# Redesigning an antibody Fv against a NifU C-terminal domain

One arginine stands out at this site on the target, a NifU C-terminal domain-containing protein of the NIF FeS cluster assembly system: both antibody chains close around it. All structures and binding outcomes here come from computational prediction, not measurement.

Target: MHEQVQEALNKLRPFLLRDGGDVELVEVNDGIVRLRLLGACGSCPSSMITLKAGIERALVSAVPGVREIEQIV

Starting Fv: VH: QVQLVQSGAEVKKPGSSVKVSCKASGYTFTDYNISWVRQAPGQGLEYLGIIRPLIGAANYNEKFKGRVTITADKSTSTAYMELSSLRSEDTAVYYCAREGSLFEADDIGMDVWGQGTMVTVSS VL: DVVMTQSPLSLPVTLGQPASISCRSSQSFNDSNSYALFYWFQQRPGQSPRRLIYKVSDRDSGVPDRFSGSGSGTDFTLKISRVEAEDVGVYYCMQIYGTTATFGQGTKLEIK

Backbone model:
């Protein structure tokens, strides 16, 4: 599952990089994907809920068994 | 259907500023980004920067050293590019273009372009 | 930073003949951490640019299948299998990498 999640995240990274941000996969455990949002993405609290929801939707759709994501600081 | 409509041509003196508008229609403005590109007469395309209307964040081509400011007004679905301290070398057609975002697109690239705004800088 | 170099810069072609335009990036896109995206644009005389190709080889909606894109690494190519009169204009490659976008110098296609 970790490899499938990393692969799905890599497809999303160009969009995050476009905004001056990035994402780091920390771990995958029991269908929970733990991520660190970097750069502008990690410092944009007004859009953080929406951005997190967008990433979660993409991962749940692309990787069987993913249920939700958690942001790690 | 999807359209970007830009403000009209401008003639400016060196040292002044210009602000070009780009009004979007036919899609949800905050689901996409807007980038700005210019083209001097007889020359190629040059990237200026991008804005994310959803959060109001912009990134710029470093060449312009803080002379360019890109903003967006969500209530009017309009992006703006302001270029200050104008020089004769800034004479160009200025384009806005739509870019995909995480929320709505298969790819990023500039898929829809405005009609262009001619800015002439002369004394 | 990234430099995109097009060749040729001027391309006179006889109607009905093939045309090929090269674009070389100063930075490779072959490693697994490459996040650059590659595009081709057409600008007809007096018009705004129009996207032709995205993701190296995918044609945009309404783009005739006589246009094809290919390439990898640092070398990319746009081909027109049979040039038509409406193909006159300037062609630009572009790459997006992070917060920047870089265009090639343009290739002017003309009918001789």
């Amino acid at each position: 599952m970790h490899e499938q999640v990393q692969e799905a995240l890599n497809k999303l990274r160009p969009f995050l990089l476009r905004d001056g941000g990035d994402v780091e996969l920390v771990e995958v455990n029991d269908g929970i994907v733990r991520l660190r949002l970097l750069g502008a993405c990690g410092s944009c609290p007004s859009s953080m809920i929406t951005l997190k929801a967008g990433i979660e939707r993409a991962l749940v759709s692309a990787v069987p068994g993913v249920r939700e994501i958690e942001q790690i600081v | 259907q999807v359209q970007l409509v830009q403000s009209g041509a401008e003639v400016k003196k060196p040292g002044s500023s210009v602000k070009v508008s780009c009004k979007a229609s036919g899609y949800t403005f905050t689901d996409y980004n807007i980038s700005w590109v210019r083209q001097a007469p007889g020359q190629g395309l040059e990237y200026l920067g991008i804005i994310r209307p959803l959060i109001g964040a912009a990134n710029y081509n470093e060449k312009f050293k803080g002379r360019v400011t890109i903003t967006a007004d969500k209530s009017t679905s309009t992006a703006y590019m302001e270029l200050s301290s104008l020089r004769s070398e800034d004479t160009a057609v200025y384009y806005c273009a739509r870019e995909g975002s995480l929320f709505e697109a298969d790819d990023i690239g500039m898929d829809v372009w405005g009609q262009g705004t001619m800015v002439t800088v002369s004394s | 930073d990234v430099v995109m170099t097009q060749s040729p810069l001027s391309l006179p072609v006889t109607l009905g003949q093939p045309a090929s335009i090269s674009c070389r990036s100063s930075q490779s896109f072959n490693d697994s951490n490459s996040y650059a995206l590659f595009y081709w644009f057409q600008q007809r005389p007096g018009q705004s640019p129009r996207r032709l190709i995205y993701k190296v080889s995918d044609r945009d909606s309404g783009v005739p299948d006589r246009f094809s894109g290919s390439g990898s690494g640092t070398d990319f190519t746009l081909k027109i299998s049979r040039v038509e009169a409406e193909d006159v204009g300037v062609y630009y490659c572009m790459q997006i990498y992070g917060t920047t976008a870089t265009f090639g110098q343009g290739t002017k296609l003309e009918i001789k």

H: and L: mark the binder's heavy and light chains, and target residues have no prefix. Numbering is sequential along each chain.

That arginine, R18, forms a salt bridge with H:E99, hydrogen-bonds to H:Y47 and the backbone of L:G98, L:T99 and L:T100, and rests against H:I50, H:I108 and L:I96. Next door, D19 pairs with H:R52. In CDR-H3, H:L102 covers L12 and F15, while H:F103 covers T50, L51 and G54.

## H:S101R and H:D106E

This mutant's predicted affinity is higher than the starting design's. Both CDR-H3 positions only graze F15, before and after, so their contacts don't explain the gain. It becomes the current lead.

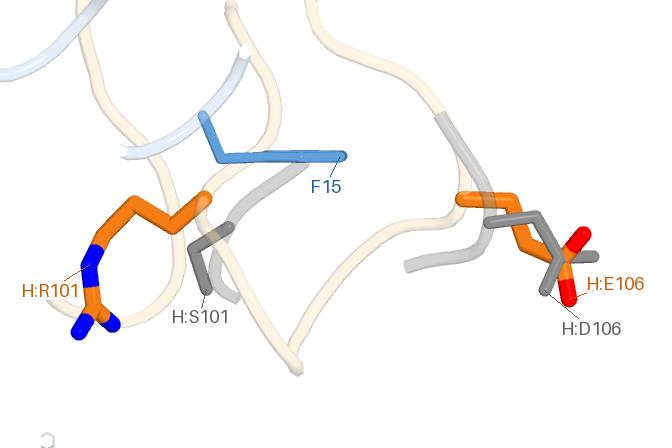
H:S101R and H:D106E near F15, with old side chains gray, new ones orange and target residues blue. Throughout, dashed lines are the polar contacts of just the one model drawn; the text goes by what most predictions agree on, which may be fewer bonds.

## H:E104W and L:S34D

With this pair, modelled binding ends up far worse. In the lead, H:E104 has no stable contact and L:S34, in CDR-L1, just brushes N10. The mutant cannot be placed reliably, and such sparse contacts don't say why.

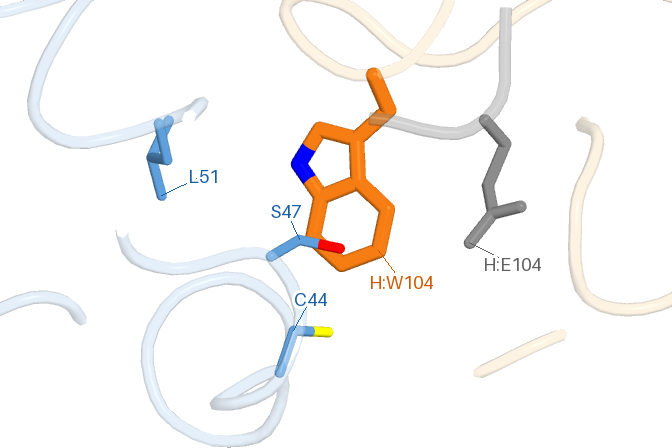
H:E104W with C44, S47 and L51, the old binder overlaid on the new pose.

## H:R52V, H:F103I, H:D107W and L:T100W

Predicted recognition is far poorer than in the current lead, with no dependable binding mode. Valine cannot keep H:R52's salt bridge to D19. But H:F103's packing on G54 and I55, H:D107 beside F15 and L:T100 at R18 are all altered too, so blame can't be assigned.

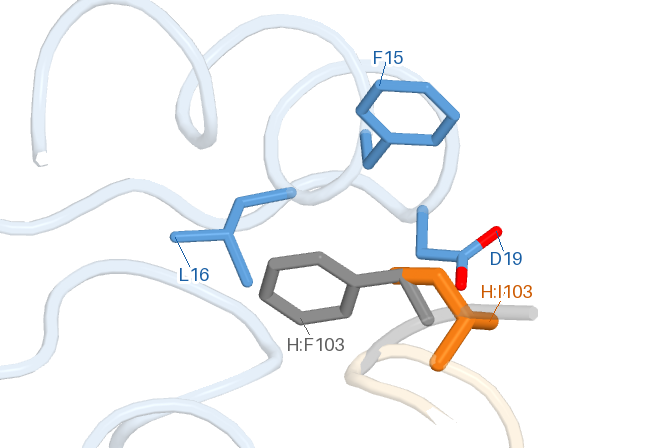
H:F103I with F15, L16 and D19, the old binder overlaid on the new pose.

## L:G98E and L:T99I

These changes are expected to weaken the complex greatly. Both CDR-L3 residues hold R18 through their backbone, and the mutant's placement is uncertain. The new side chains may distort the loop that aims those hydrogen bonds.

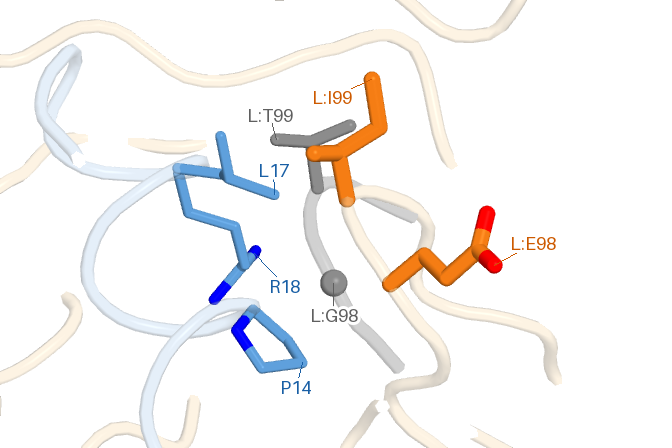
L:G98E and L:T99I with P14, L17 and R18, the old binder overlaid on the new pose.

## H:R52L and L:N33R

Relative to the current lead, this mutant is predicted to bind far worse, and it finds no convincing orientation. L:N33 only skims N10, whereas H:R52, in CDR-H2, bonds to D19 and the R18 backbone. Leucine's side chain can do neither, making it the likelier cause.

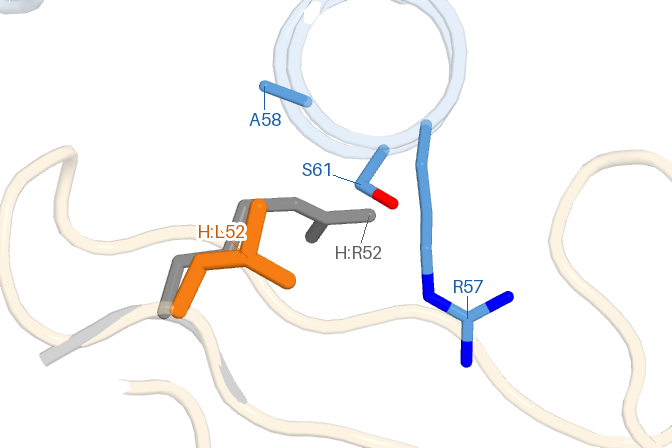
H:R52L with R57, A58 and S61, the old binder overlaid on the new pose.

## H:G100A and H:F103H

This pair yields a binder with a looser predicted grip. H:A100 loses a faint touch on F15, and H:H103 gives up G54 and I55 to graze R57. H:I108 also leaves P14, although H:S35 gains a bond to R18 and H:L54 meets S46 and S47. Histidine may be too polar for the patch that phenylalanine covers.

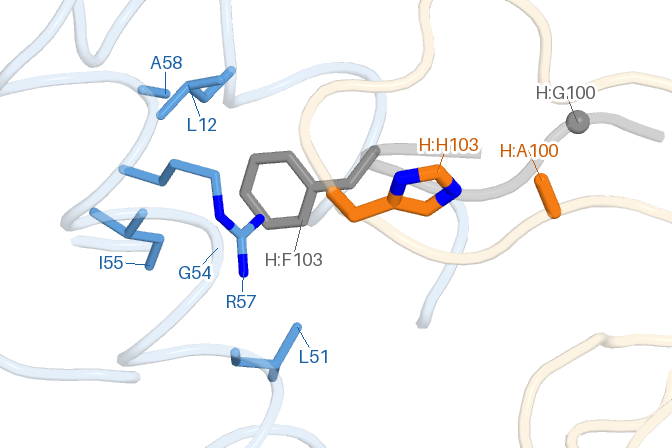
H:F103H and H:G100A with L12, L51, G54, I55, R57 and A58.

## H:R52N and L:S34K

Computed affinity is lower than the current lead's. H:N52 hydrogen-bonds to the D19 backbone but forfeits the salt bridge, and L:K34 contacts nothing consistently. The Fv shifts, gaining CDR-H2 contacts with L17, A40 and C44 while H:Y47 releases R18 and H:I108 leaves P14 and F15. The arginine may help set the binder's orientation.

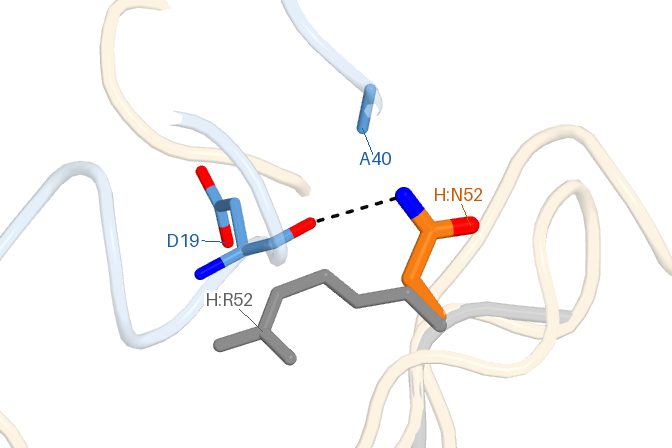
H:R52N with D19 and A40, the old binder overlaid on the new pose.

## H:D107E and L:L37F

Here modelled binding ends up much worse, without a trustworthy pose. In the lead, H:D107 hardly reaches F15, while L:L37 sits against P14. A phenyl ring might crowd that spot, though neither change is tested alone.

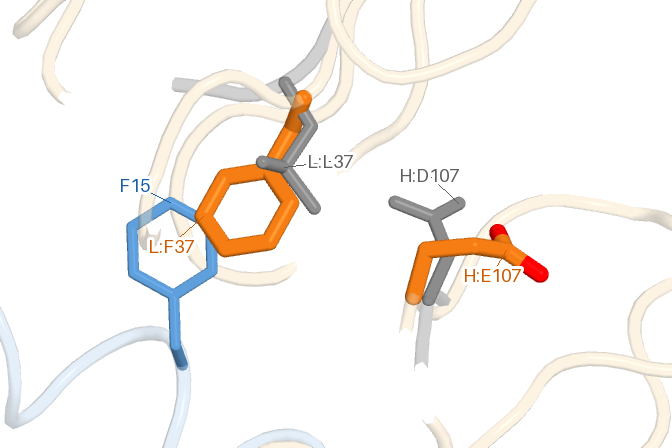
L:L37F and H:D107E with F15, the old binder overlaid on the new pose.

## H:N59R, H:L102M, H:F103S and L:L37I

Predicted recognition is far poorer, and no clear pose emerges. H:N59 has no steady contact to lose, but the others supply nonpolar packing: H:L102 on L12, F15 and L16, H:F103 on G54 and I55, and L:L37 on P14. Disturbing all three, especially with a polar serine, plausibly costs too much.

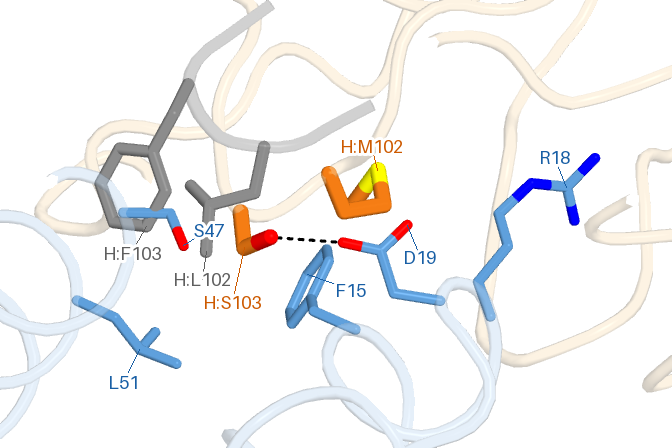
H:L102M and H:F103S with F15, R18, D19, S47 and L51, the old binder overlaid on the new pose.

## H:L102F, H:F103P, H:I108V and L:S32K

This set is expected to strengthen the complex. H:F102 keeps L12 and L16 and extends to L51, G54 and I55, spanning two helices, while H:P103 lies on T50, L51 and G54. The aromatic ring seems better placed one position earlier, with a compact nonpolar neighbour.

H:V108 retains F15 and R18 but drops P14, and L:K32 remains marginal at N10. Elsewhere, H:R101 gains a salt bridge to D19, L:L37 picks up F15 and H:Y47 loses R18. All four changes enter the current lead and share the credit.

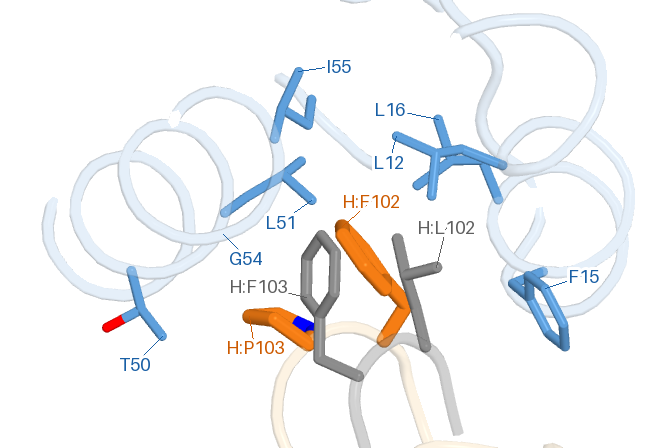
H:L102F and H:F103P with L12, F15, L16, T50, L51, G54 and I55.

## H:P103G and H:V108L

These changes yield a binder predicted to grip much less firmly. H:L108 still touches F15 and R18, but H:G103 loses all of proline's packing. The pose moves, separating H:R101 from D19 and L:L37 from F15. Glycine probably removes both surface and stiffness, though the larger leucine could contribute.

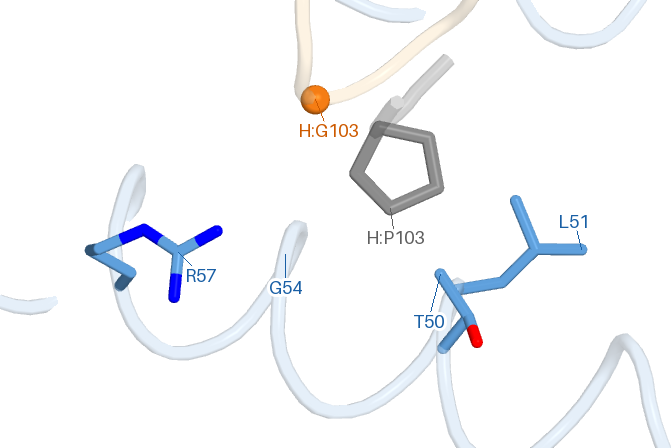
H:P103G with T50, L51, G54 and R57.

## H:R101N, H:F102Q, L:K32Q and L:S34L

Relative to the current lead, computed binding is far worse, with no reliable placement. The light-chain positions are peripheral, so suspicion falls on CDR-H3. Asparagine lacks the charge that pairs with D19, and glutamine offers a polar amide to a patch of leucines and isoleucine.

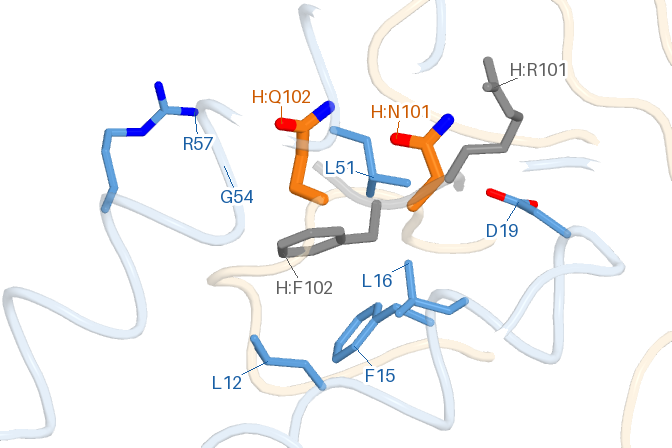
H:F102Q and H:R101N with L12, F15, L16, D19, L51, G54 and R57.

## H:E99Q and H:D107I

This mutant's predicted affinity is much lower, and its pose is unresolved. Glutamine keeps H:E99's shape but not the charge that pairs with R18. That likely matters more than H:D107's glancing contact with F15, although every mutant that alters H:D107 fares badly.

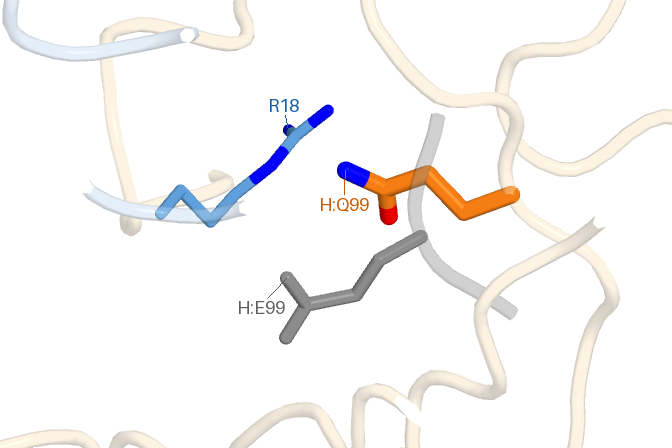
H:E99Q with R18.

## L:G98D and L:T100D

With two aspartates, modelled binding ends up about the same, and the current lead stays. Both backbone bonds to R18 survive, though L:Y35 loses its contacts with R13 and L17. Glycine is therefore not essential at L:98, and extra negative charge near R18 brings no evident net benefit.

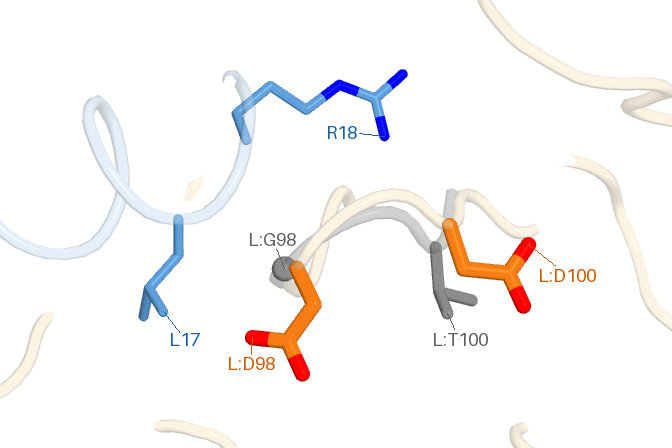
L:G98D and L:T100D with L17 and R18.

## H:G100P and H:E104W

Predicted recognition improves over the current lead, and both changes are kept. H:W104 packs against T50, which glutamate only grazed. H:P100, like glycine, makes no steady contact but may stiffen CDR-H3. H:Y47 regains R18, and H:E106 settles onto F15.

H:E104W fared badly alongside L:S34D, so its partner change or the remodelled loop presumably makes the difference.

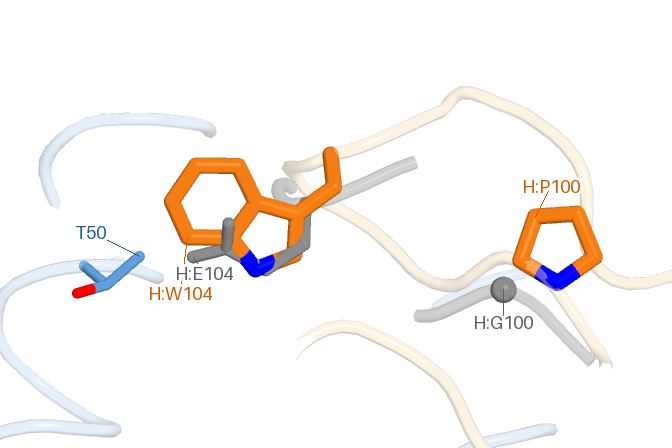
H:E104W and H:G100P with T50.

## H:R101Y and L:Y35H

This pair is expected to weaken the complex sharply. H:Y101 touches D19 but cannot form the salt bridge. L:Y35 spans N10, R13, P14 and L17, whereas the smaller histidine reaches only K11 and P14. H:Y47 also loses R18. Lost charge pairing and reduced helix coverage may both contribute.

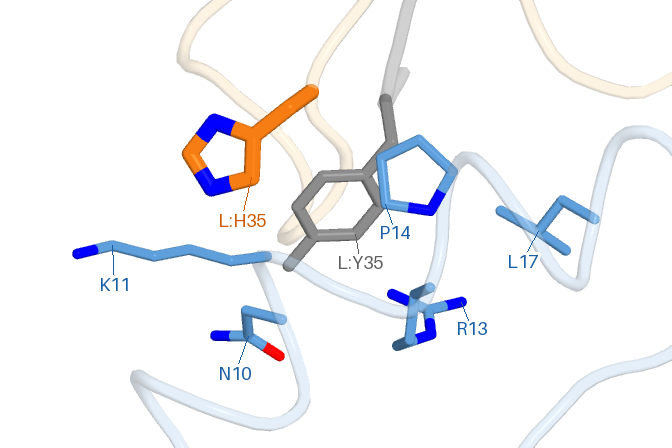
L:Y35H with N10, K11, R13, P14 and L17.

## What this target wants

The best design is the lead that gained H:G100P and H:E104W. It also carries H:S101R, H:L102F, H:F103P, H:D106E, H:I108V and L:S32K. It is predicted to bind far better than the start, with moderate confidence in its interface.

Final Fv: VH: QVQLVQSGAEVKKPGSSVKVSCKASGYTFTDYNISWVRQAPGQGLEYLGIIRPLIGAANYNEKFKGRVTITADKSTSTAYMELSSLRSEDTAVYYCAREPRFPWAEDVGMDVWGQGTMVTVSS VL: DVVMTQSPLSLPVTLGQPASISCRSSQSFNDKNSYALFYWFQQRPGQSPRRLIYKVSDRDSGVPDRFSGSGSGTDFTLKISRVEAEDVGVYYCMQIYGTTATFGQGTKLEIK

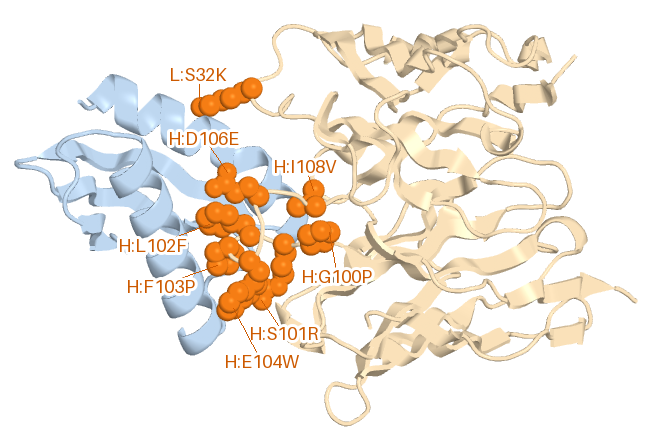
The final complex, with the target pale blue, the binder pale orange and side chains that differ from the start as orange spheres.

The predictions favor complementary charges at R18 and D19: glutamate at H:99 and arginine at H:101, with H:R52 also holding D19, now through packing and a hydrogen bond to its backbone. CDR-L3 needs to keep its backbone aimed at R18, which aspartates at L:98 and L:100 allow.

On the nonpolar helical surface, they favor phenylalanine at H:102, proline at H:103 and, together with H:P100, tryptophan at H:104. H:V108, L:Y35 and L:L37 complete the cover around P14 and F15.

They argue against neutralizing the charged anchors, putting polar residues at H:102 or H:103, using glycine at H:103, or reshaping the side chains on P14. Because every mutant combines changes, these single-position preferences remain inferences.